Scientist: Which surface of the target does this nanobody cover?

Colleague: A patch of helices, neighbouring strands and loops on a flavodoxin-like domain-containing protein from Bilateria. All the structures and every shift in binding are computed, with no measurement to confirm them.

Scientist: Here is the target: MKSGSRNMIVFYGSQTGTAEEFAARLAKEATRYGMKAMVADPEECEMEDLPKLQEIENSLAVFCVATYGEGDPTDNAQEFFEWLNGGDADLSGLRYAVFGLGNKTYEHYNKVGIELDAKLEQLGAERVFELGIGDDDEK

And the starting nanobody: EVQLQASGGGLVQAGGSLRLSCAASRSLSYFIIIGWYRQAPGKQRELVASIFGPSGINYPDSVKGRFAISRDNAENTVYLQMNSLKPEDTAVYYCNTLDLSLESFWGQGTQVTVSS

Modelled complex:
Amino acid sequence: MKSGSRNMIVFYGSQTGTAEEFAARLAKEATRYGMKAMVADPEECEMEDLPKLQEIENSLAVFCVATYGEGDPTDNAQEFFEWLNGGDADLSGLRYAVFGLGNKTYEHYNKVGIELDAKLEQLGAERVFELGIGDDDEK
Amino acid sequence: EVQLQASGGGLVQAGGSLRLSCAASRSLSYFIIIGWYRQAPGKQRELVASIFGPSGINYPDSVKGRFAISRDNAENTVYLQMNSLKPEDTAVYYCNTLDLSLESFWGQGTQVTVSS
Repeated sequence: MKSGSRNMIVFYGSQTGTAEEFAARLAKEATRYGMKAMVADPEECEMEDLPKLQEIENSLAVFCVATYGEGDPTDNAQEFFEWLNGGDADLSGLRYAVFGLGNKTYEHYNKVGIELDAKLEQLGAERVFELGIGDDDEK
Repeated sequence: EVQLQASGGGLVQAGGSLRLSCAASRSLSYFIIIGWYRQAPGKQRELVASIFGPSGINYPDSVKGRFAISRDNAENTVYLQMNSLKPEDTAVYYCNTLDLSLESFWGQGTQVTVSS
């Protein structure tokens, strides 16, 4: 399926499981549309290899990230954000979409998603979907 | 509420072409994935094309090379260009979308009949 398959990797930043659950649902639904989708925990991945993902034909990186505390990344995404924010990474050729999750009643309810979306573009990545915003209470 | 209206079906001779349209009641930017499905009498519904954003296009082998999905964001419309039609392509064709809340919506179907 080298010519027609979509390789979608859905990374999640999740503290209470909501963003992980969203990522799993998205990956499951994407298979109904013929995509090869998987879910990945950034803490368990070599995220500094993210620029190499674009070498996989028709690849797509999707990020489902929650905002916690005073606008902080979740624990499992901390190292990824530190690498991303501290680096001179070149993400040219990477295609991405960000879905931010948060409770709309909080002042910083989607800060992490907004910042990730902007940072990926700043580092040269191609946004293929406008920043999505999900409410933690959405069913 | 999302409303999807599929149109463009009809009767066509084998080897002919048709272009189906799916007009959405909302901007296509609200949909993560858009797909075309078909269902022939007595058969299960099957995917014939899908698109994630502008670039994540997939086709099953049965239609690859003959069908092409595309989208027009300005018109909120998704198209299915069907070429080299065969009698086995006869079916009701449906468009389907997955929105940002991961809710799936189906349009009304449009009949495509391919005569030999």

Numbering is sequential along each chain, not by an antibody scheme. Each round makes a change to the incumbent, the best design so far. What does S101K in CDR3 do?

Colleague: Predicted binding is about unchanged. The serine only grazes target R25, whereas the lysine rests against target E138, and binder N58 loses touch with target G34. The new contact brings no clear benefit, so the starting design stays.

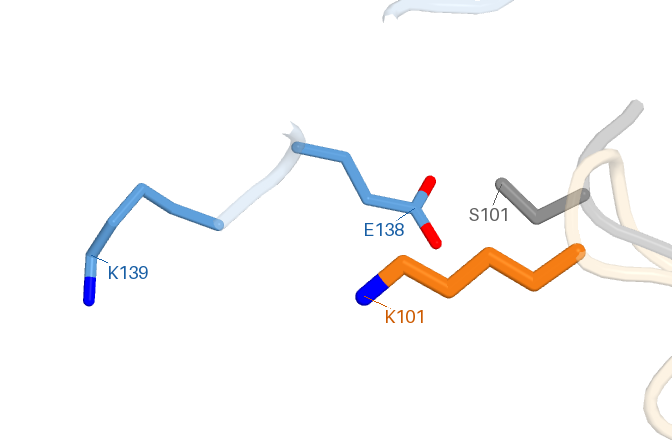
S101K, with the old side chain in gray, the new one in orange and target E138 and K139 in blue. Each close-up shows one of several predicted models, with close polar atoms joined by dashes; some don't hold up in repeat predictions, and the text doesn't count them.

Scientist: What about L102V, next door?

Colleague: Predicted affinity falls, and leucine is kept. It lies against F22, R25 and L26 on a target helix. Valine holds the latter pair, adds target E29 and hydrogen-bonds to R25 through its backbone, but misses F22. The shorter reach probably costs more than the additions repay.

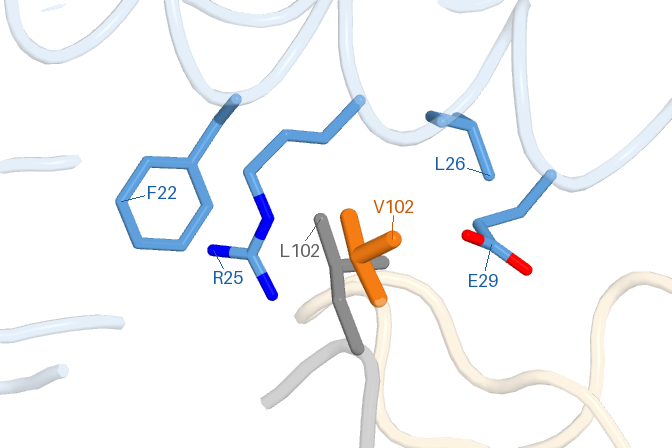
L102V with target F22, R25, L26 and E29.

Scientist: And L100Q, in the same loop?

Colleague: It is predicted to bind better and becomes the incumbent. Leucine touches target F99 and F129, glutamine only F129, so the contacts alone don't explain the gain. Perhaps the position is partly exposed to water, which would suit an amide.

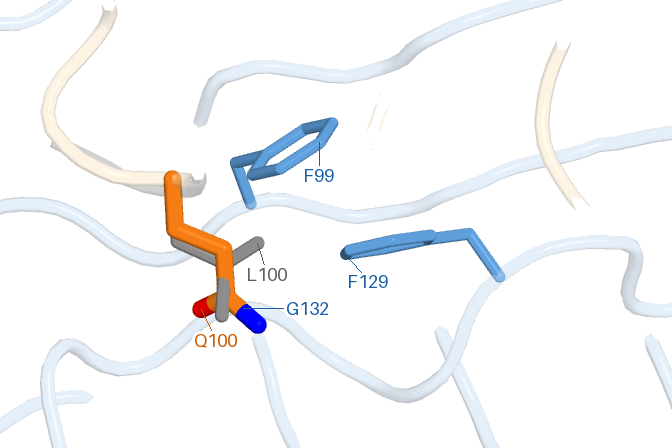
L100Q beside target F99, F129 and G132.

Scientist: How does G53M in CDR2 fare?

Colleague: Predicted binding is reduced, so glycine stays. It just brushes target V128. Methionine reaches target F129, but binder I32 loses target L26 and binder I33 loses target M35. The added bulk may nudge CDR1 out of position.

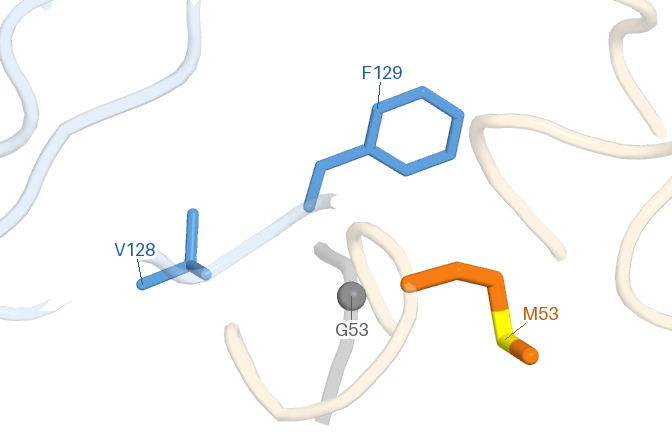
G53M with target V128 and F129.

Scientist: What happens with Q100M?

Colleague: That design is predicted to bind worse. Methionine keeps glutamine's contact with target F129 and adds G132, so touching more is not enough. Both leucine and methionine trail glutamine, which suggests a preference for polarity here. Q100 carries forward.

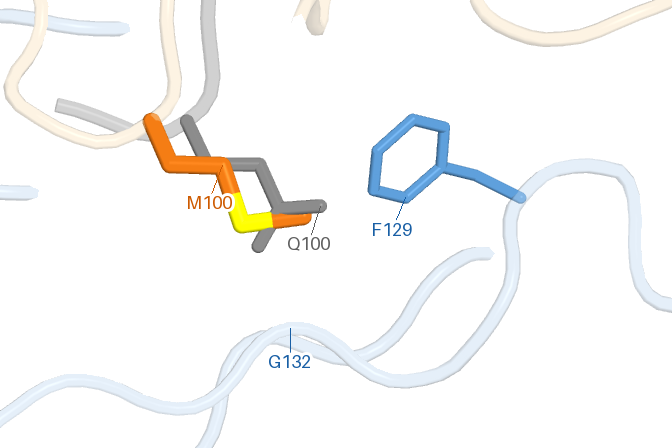
Q100M near target F129 and G132.

Scientist: And L102S?

Colleague: Predicted affinity falls sharply, and the incumbent stands. Serine retains target R25 but gives up F22 and L26. Binder I32 also loses target F129, and binder N58 loses target G34. Serine is smaller than valine and fares worse, consistent with a need to reach across this helix.

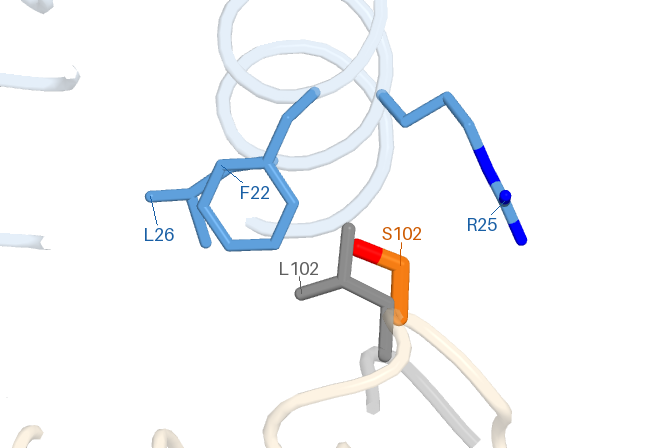
L102S with target F22, R25 and L26.

Scientist: What does Y30T do in CDR1?

Colleague: It leaves predicted binding much the same. Tyrosine and threonine both merely skim target F129, so the ring appears to contribute little to the interface. The incumbent keeps Y30.

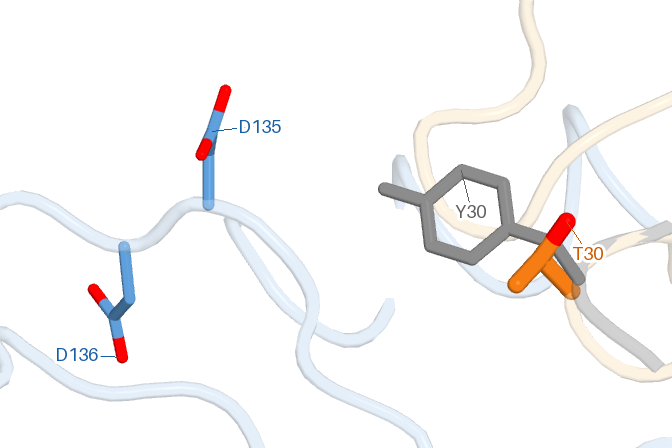
Y30T alongside target D135 and D136.

Scientist: How about I33A, also in CDR1?

Colleague: Predicted affinity holds about level, and isoleucine stays. It touches target A30, Y33 and M35, while alanine keeps only Y33. However, binder F52 picks up target A30 and Y33, which may compensate. Elsewhere, binder I32 loses target L26, and binder Q100 trades target F129 for a hydrogen bond to the backbone of target E130.

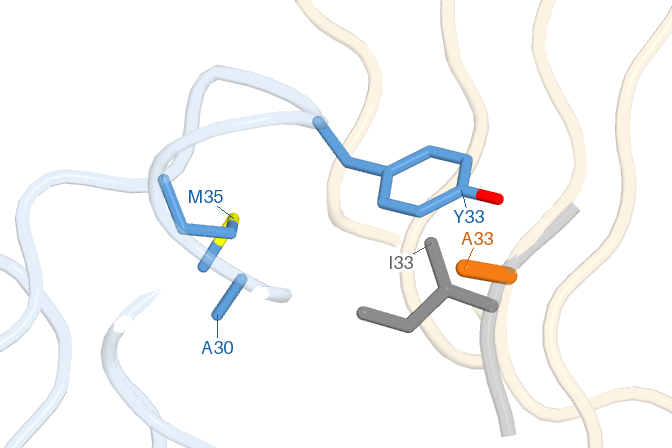
I33A with target A30, Y33 and M35.

Scientist: What comes of F52L in CDR2?

Colleague: Predicted binding is reduced. Phenylalanine nestles among target M35, L60, A97 and V128, whereas leucine meets only M35 and L60. The broad ring probably fills this hydrophobic patch more completely, and it is retained.

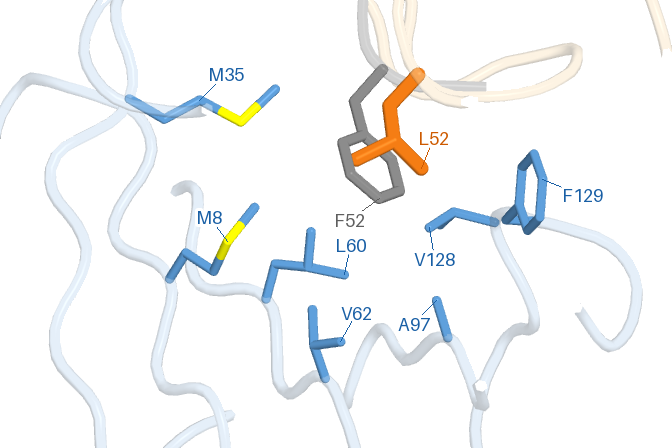
F52L among target M8, M35, L60, V62, A97, V128 and F129.

Scientist: And G35R, in the framework?

Colleague: It is predicted to bind far worse, so glycine remains. Glycine makes only glancing contact with target Y33, and the arginine variant cannot be placed reliably on the target. Crowding near that tyrosine is a plausible cause, but there are no dependable new contacts to check it against.

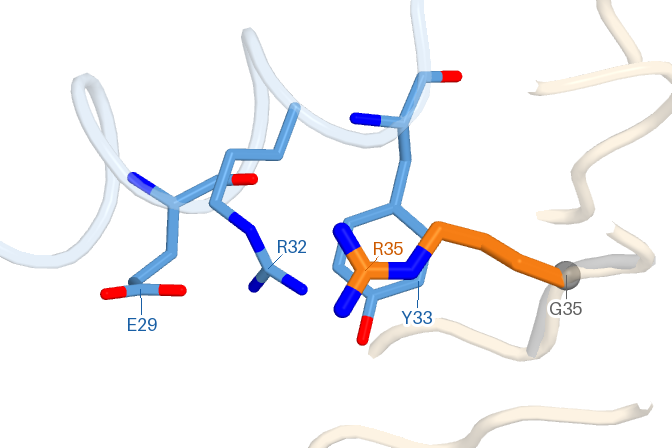
G35R laid onto the earlier design's pose, with target E29, R32 and Y33.

Scientist: What about P54R in CDR2?

Colleague: Predicted affinity rises, making this the incumbent. Proline simply leans on target V128. Arginine keeps that contact and adds a backbone-to-backbone hydrogen bond with V128, a hydrogen bond to the backbone of target R127 and a salt bridge with target E130. The backbone of binder S101 also bonds to target R25. Replacing proline frees a backbone NH, so this round alone can't separate backbone effects from those of the side chain.

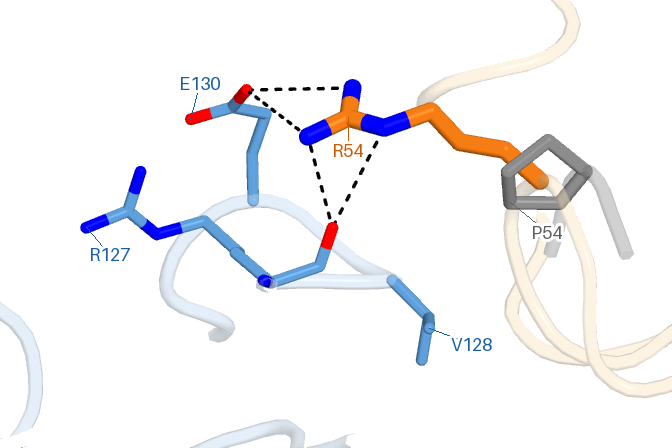
P54R with target R127, V128 and E130.

Scientist: And N58L in the binder's CDR2?

Colleague: Predicted binding is essentially unchanged. Asparagine sits against target G34, while leucine instead meets target M35 and the target's own N58. It looks like an even exchange of loop contacts, and asparagine stays.

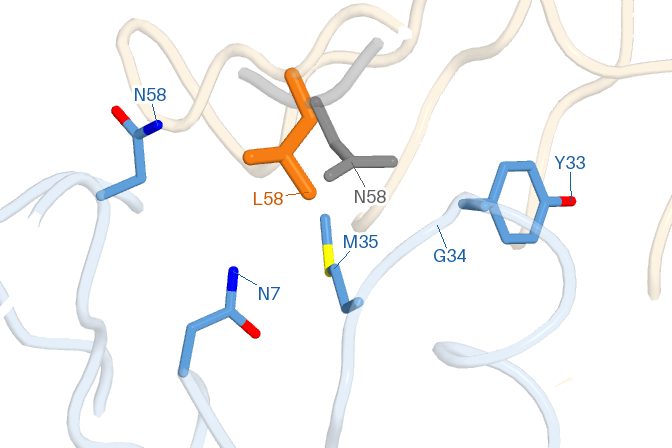
Binder N58L with target N7, Y33, G34, M35 and N58.

Scientist: How does R54Y compare with the incumbent?

Colleague: The two are predicted to bind about equally, so R54 is kept. Tyrosine loses the links to target R127 and E130 but preserves both the packing and the backbone hydrogen bond with V128. The backbone of binder S55 gains a bond to target R95. That could offset a loss, but the simpler inference is that backbone pairing matters more here than charge.

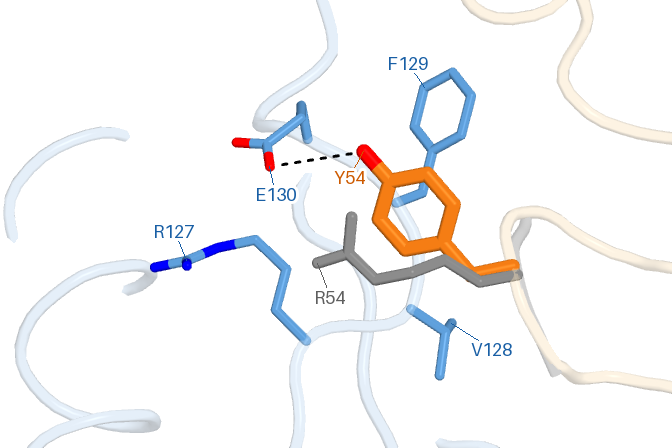
R54Y beside target R127, V128, F129 and E130.

Scientist: What does I32R do in CDR1?

Colleague: Predicted binding is greatly reduced. Isoleucine fits against target L26, F99 and F129. Arginine keeps the phenylalanines but loses L26, and binder Q100 comes away from F129. Placing a charge among these nonpolar side chains is probably costly. I32 stays.

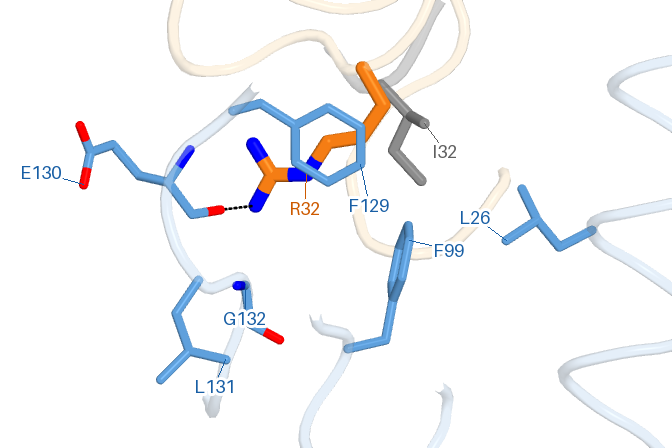
I32R with target L26, F99, F129, E130, L131 and G132.

Scientist: And S101K, now on this incumbent?

Colleague: Predicted affinity again stays about level, and serine is retained. Either residue hydrogen-bonds to target R25 through its backbone, which may be why the side chain matters little.

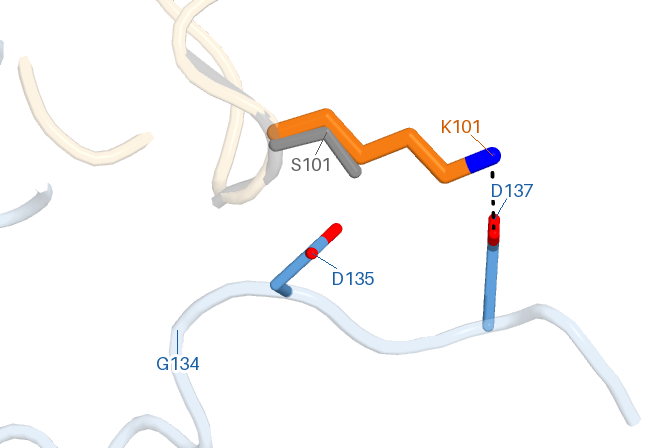
S101K near target G134, D135 and D137.

Scientist: What happens with G56Y in CDR2?

Colleague: Predicted binding is improved, and this design takes over as incumbent. Glycine scarcely reaches target M35. Tyrosine spreads over target M35, N58, S59, L60 and R95, hydrogen-bonding to target N7 and the backbone of target N58. Binder N58 also gains a hydrogen bond to target N58. A ring with a polar tip seems well matched to this previously unfilled, partly polar site.

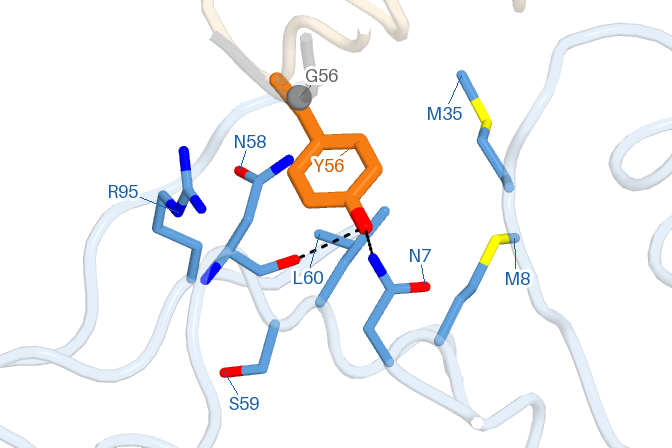
G56Y among target N7, M8, M35, N58, S59, L60 and R95.

Scientist: How about L102Q?

Colleague: Predicted binding is roughly unchanged, so leucine stays. Glutamine covers the same target residues, F22, R25 and L26. It also hydrogen-bonds to the backbones of F22 and L26, while its own backbone bonds to R25. Taken with valine and serine, this suggests that length matters more than strict hydrophobicity. Elsewhere, binder S55 loses a hydrogen bond to target E126.

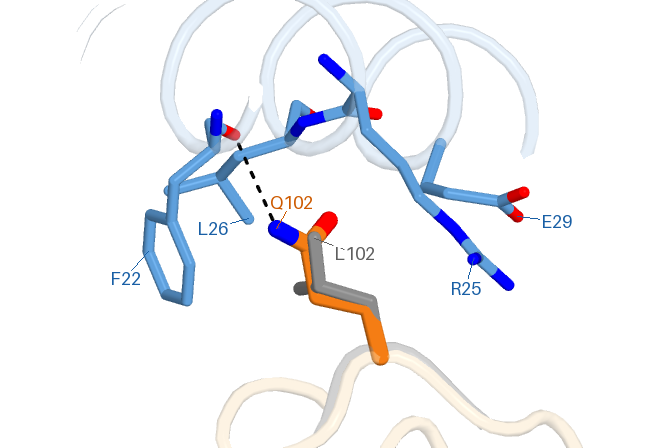
L102Q with target F22, R25, L26 and E29.

Scientist: And G35L?

Colleague: Predicted affinity falls steeply, and glycine is kept. Leucine presses on target Y33, which glycine hardly touches, and binder S104 gains a hydrogen bond to it. But binder L47 loses that tyrosine, and binder Y37 and S50 lose their hydrogen bonds to the backbones of target R32 and Y33, respectively. As with arginine, a bulky side chain probably takes space the target's ring needs.

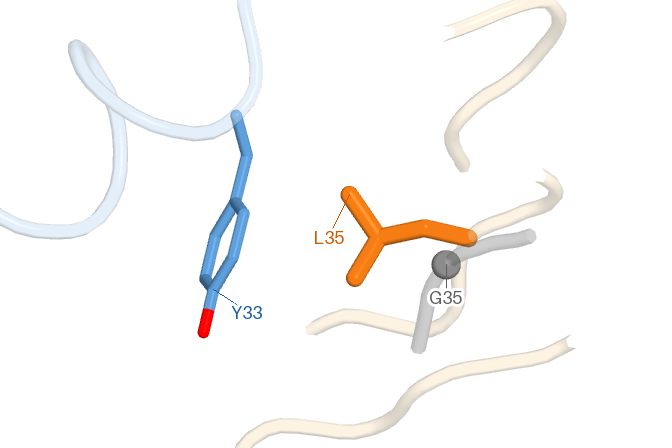
G35L beside target Y33.

Scientist: Which design comes out best overall?

Colleague: The one carrying L100Q, P54R and G56Y, which is predicted to bind far better than the start, with a confidently modelled interface. Its sequence is: EVQLQASGGGLVQAGGSLRLSCAASRSLSYFIIIGWYRQAPGKQRELVASIFGRSYINYPDSVKGRFAISRDNAENTVYLQMNSLKPEDTAVYYCNTLDQSLESFWGQGTQVTVSS

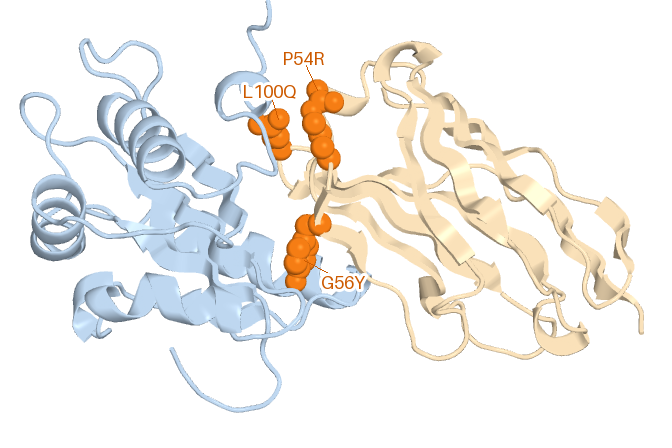
The whole final complex, with the target in pale blue, the binder in pale orange and the side chains changed by L100Q, P54R and G56Y as orange spheres.

Scientist: So what does this target want from a binder?

Colleague: The predictions favor a hydrophobic centre, with binder I32 against target L26, F99 and F129, and an aromatic ring at binder 52 over the patch around target M35 and L60. They favor glycine at binder 35, apparently leaving room for target Y33 among binder Y37, L47, S50, N96 and L98.

Around that centre, the preferred binder has tyrosine at 56, polar glutamine at 100, a residue at 54 whose backbone can pair with target V128, and the reach of leucine or glutamine at 102. Binder positions 30, 33, 58 and 101 tolerate the changes tried. The predictions argue against bulk at binder 35 or 53, arginine at 32, leucine or methionine at 100, and smaller side chains at 52 or 102.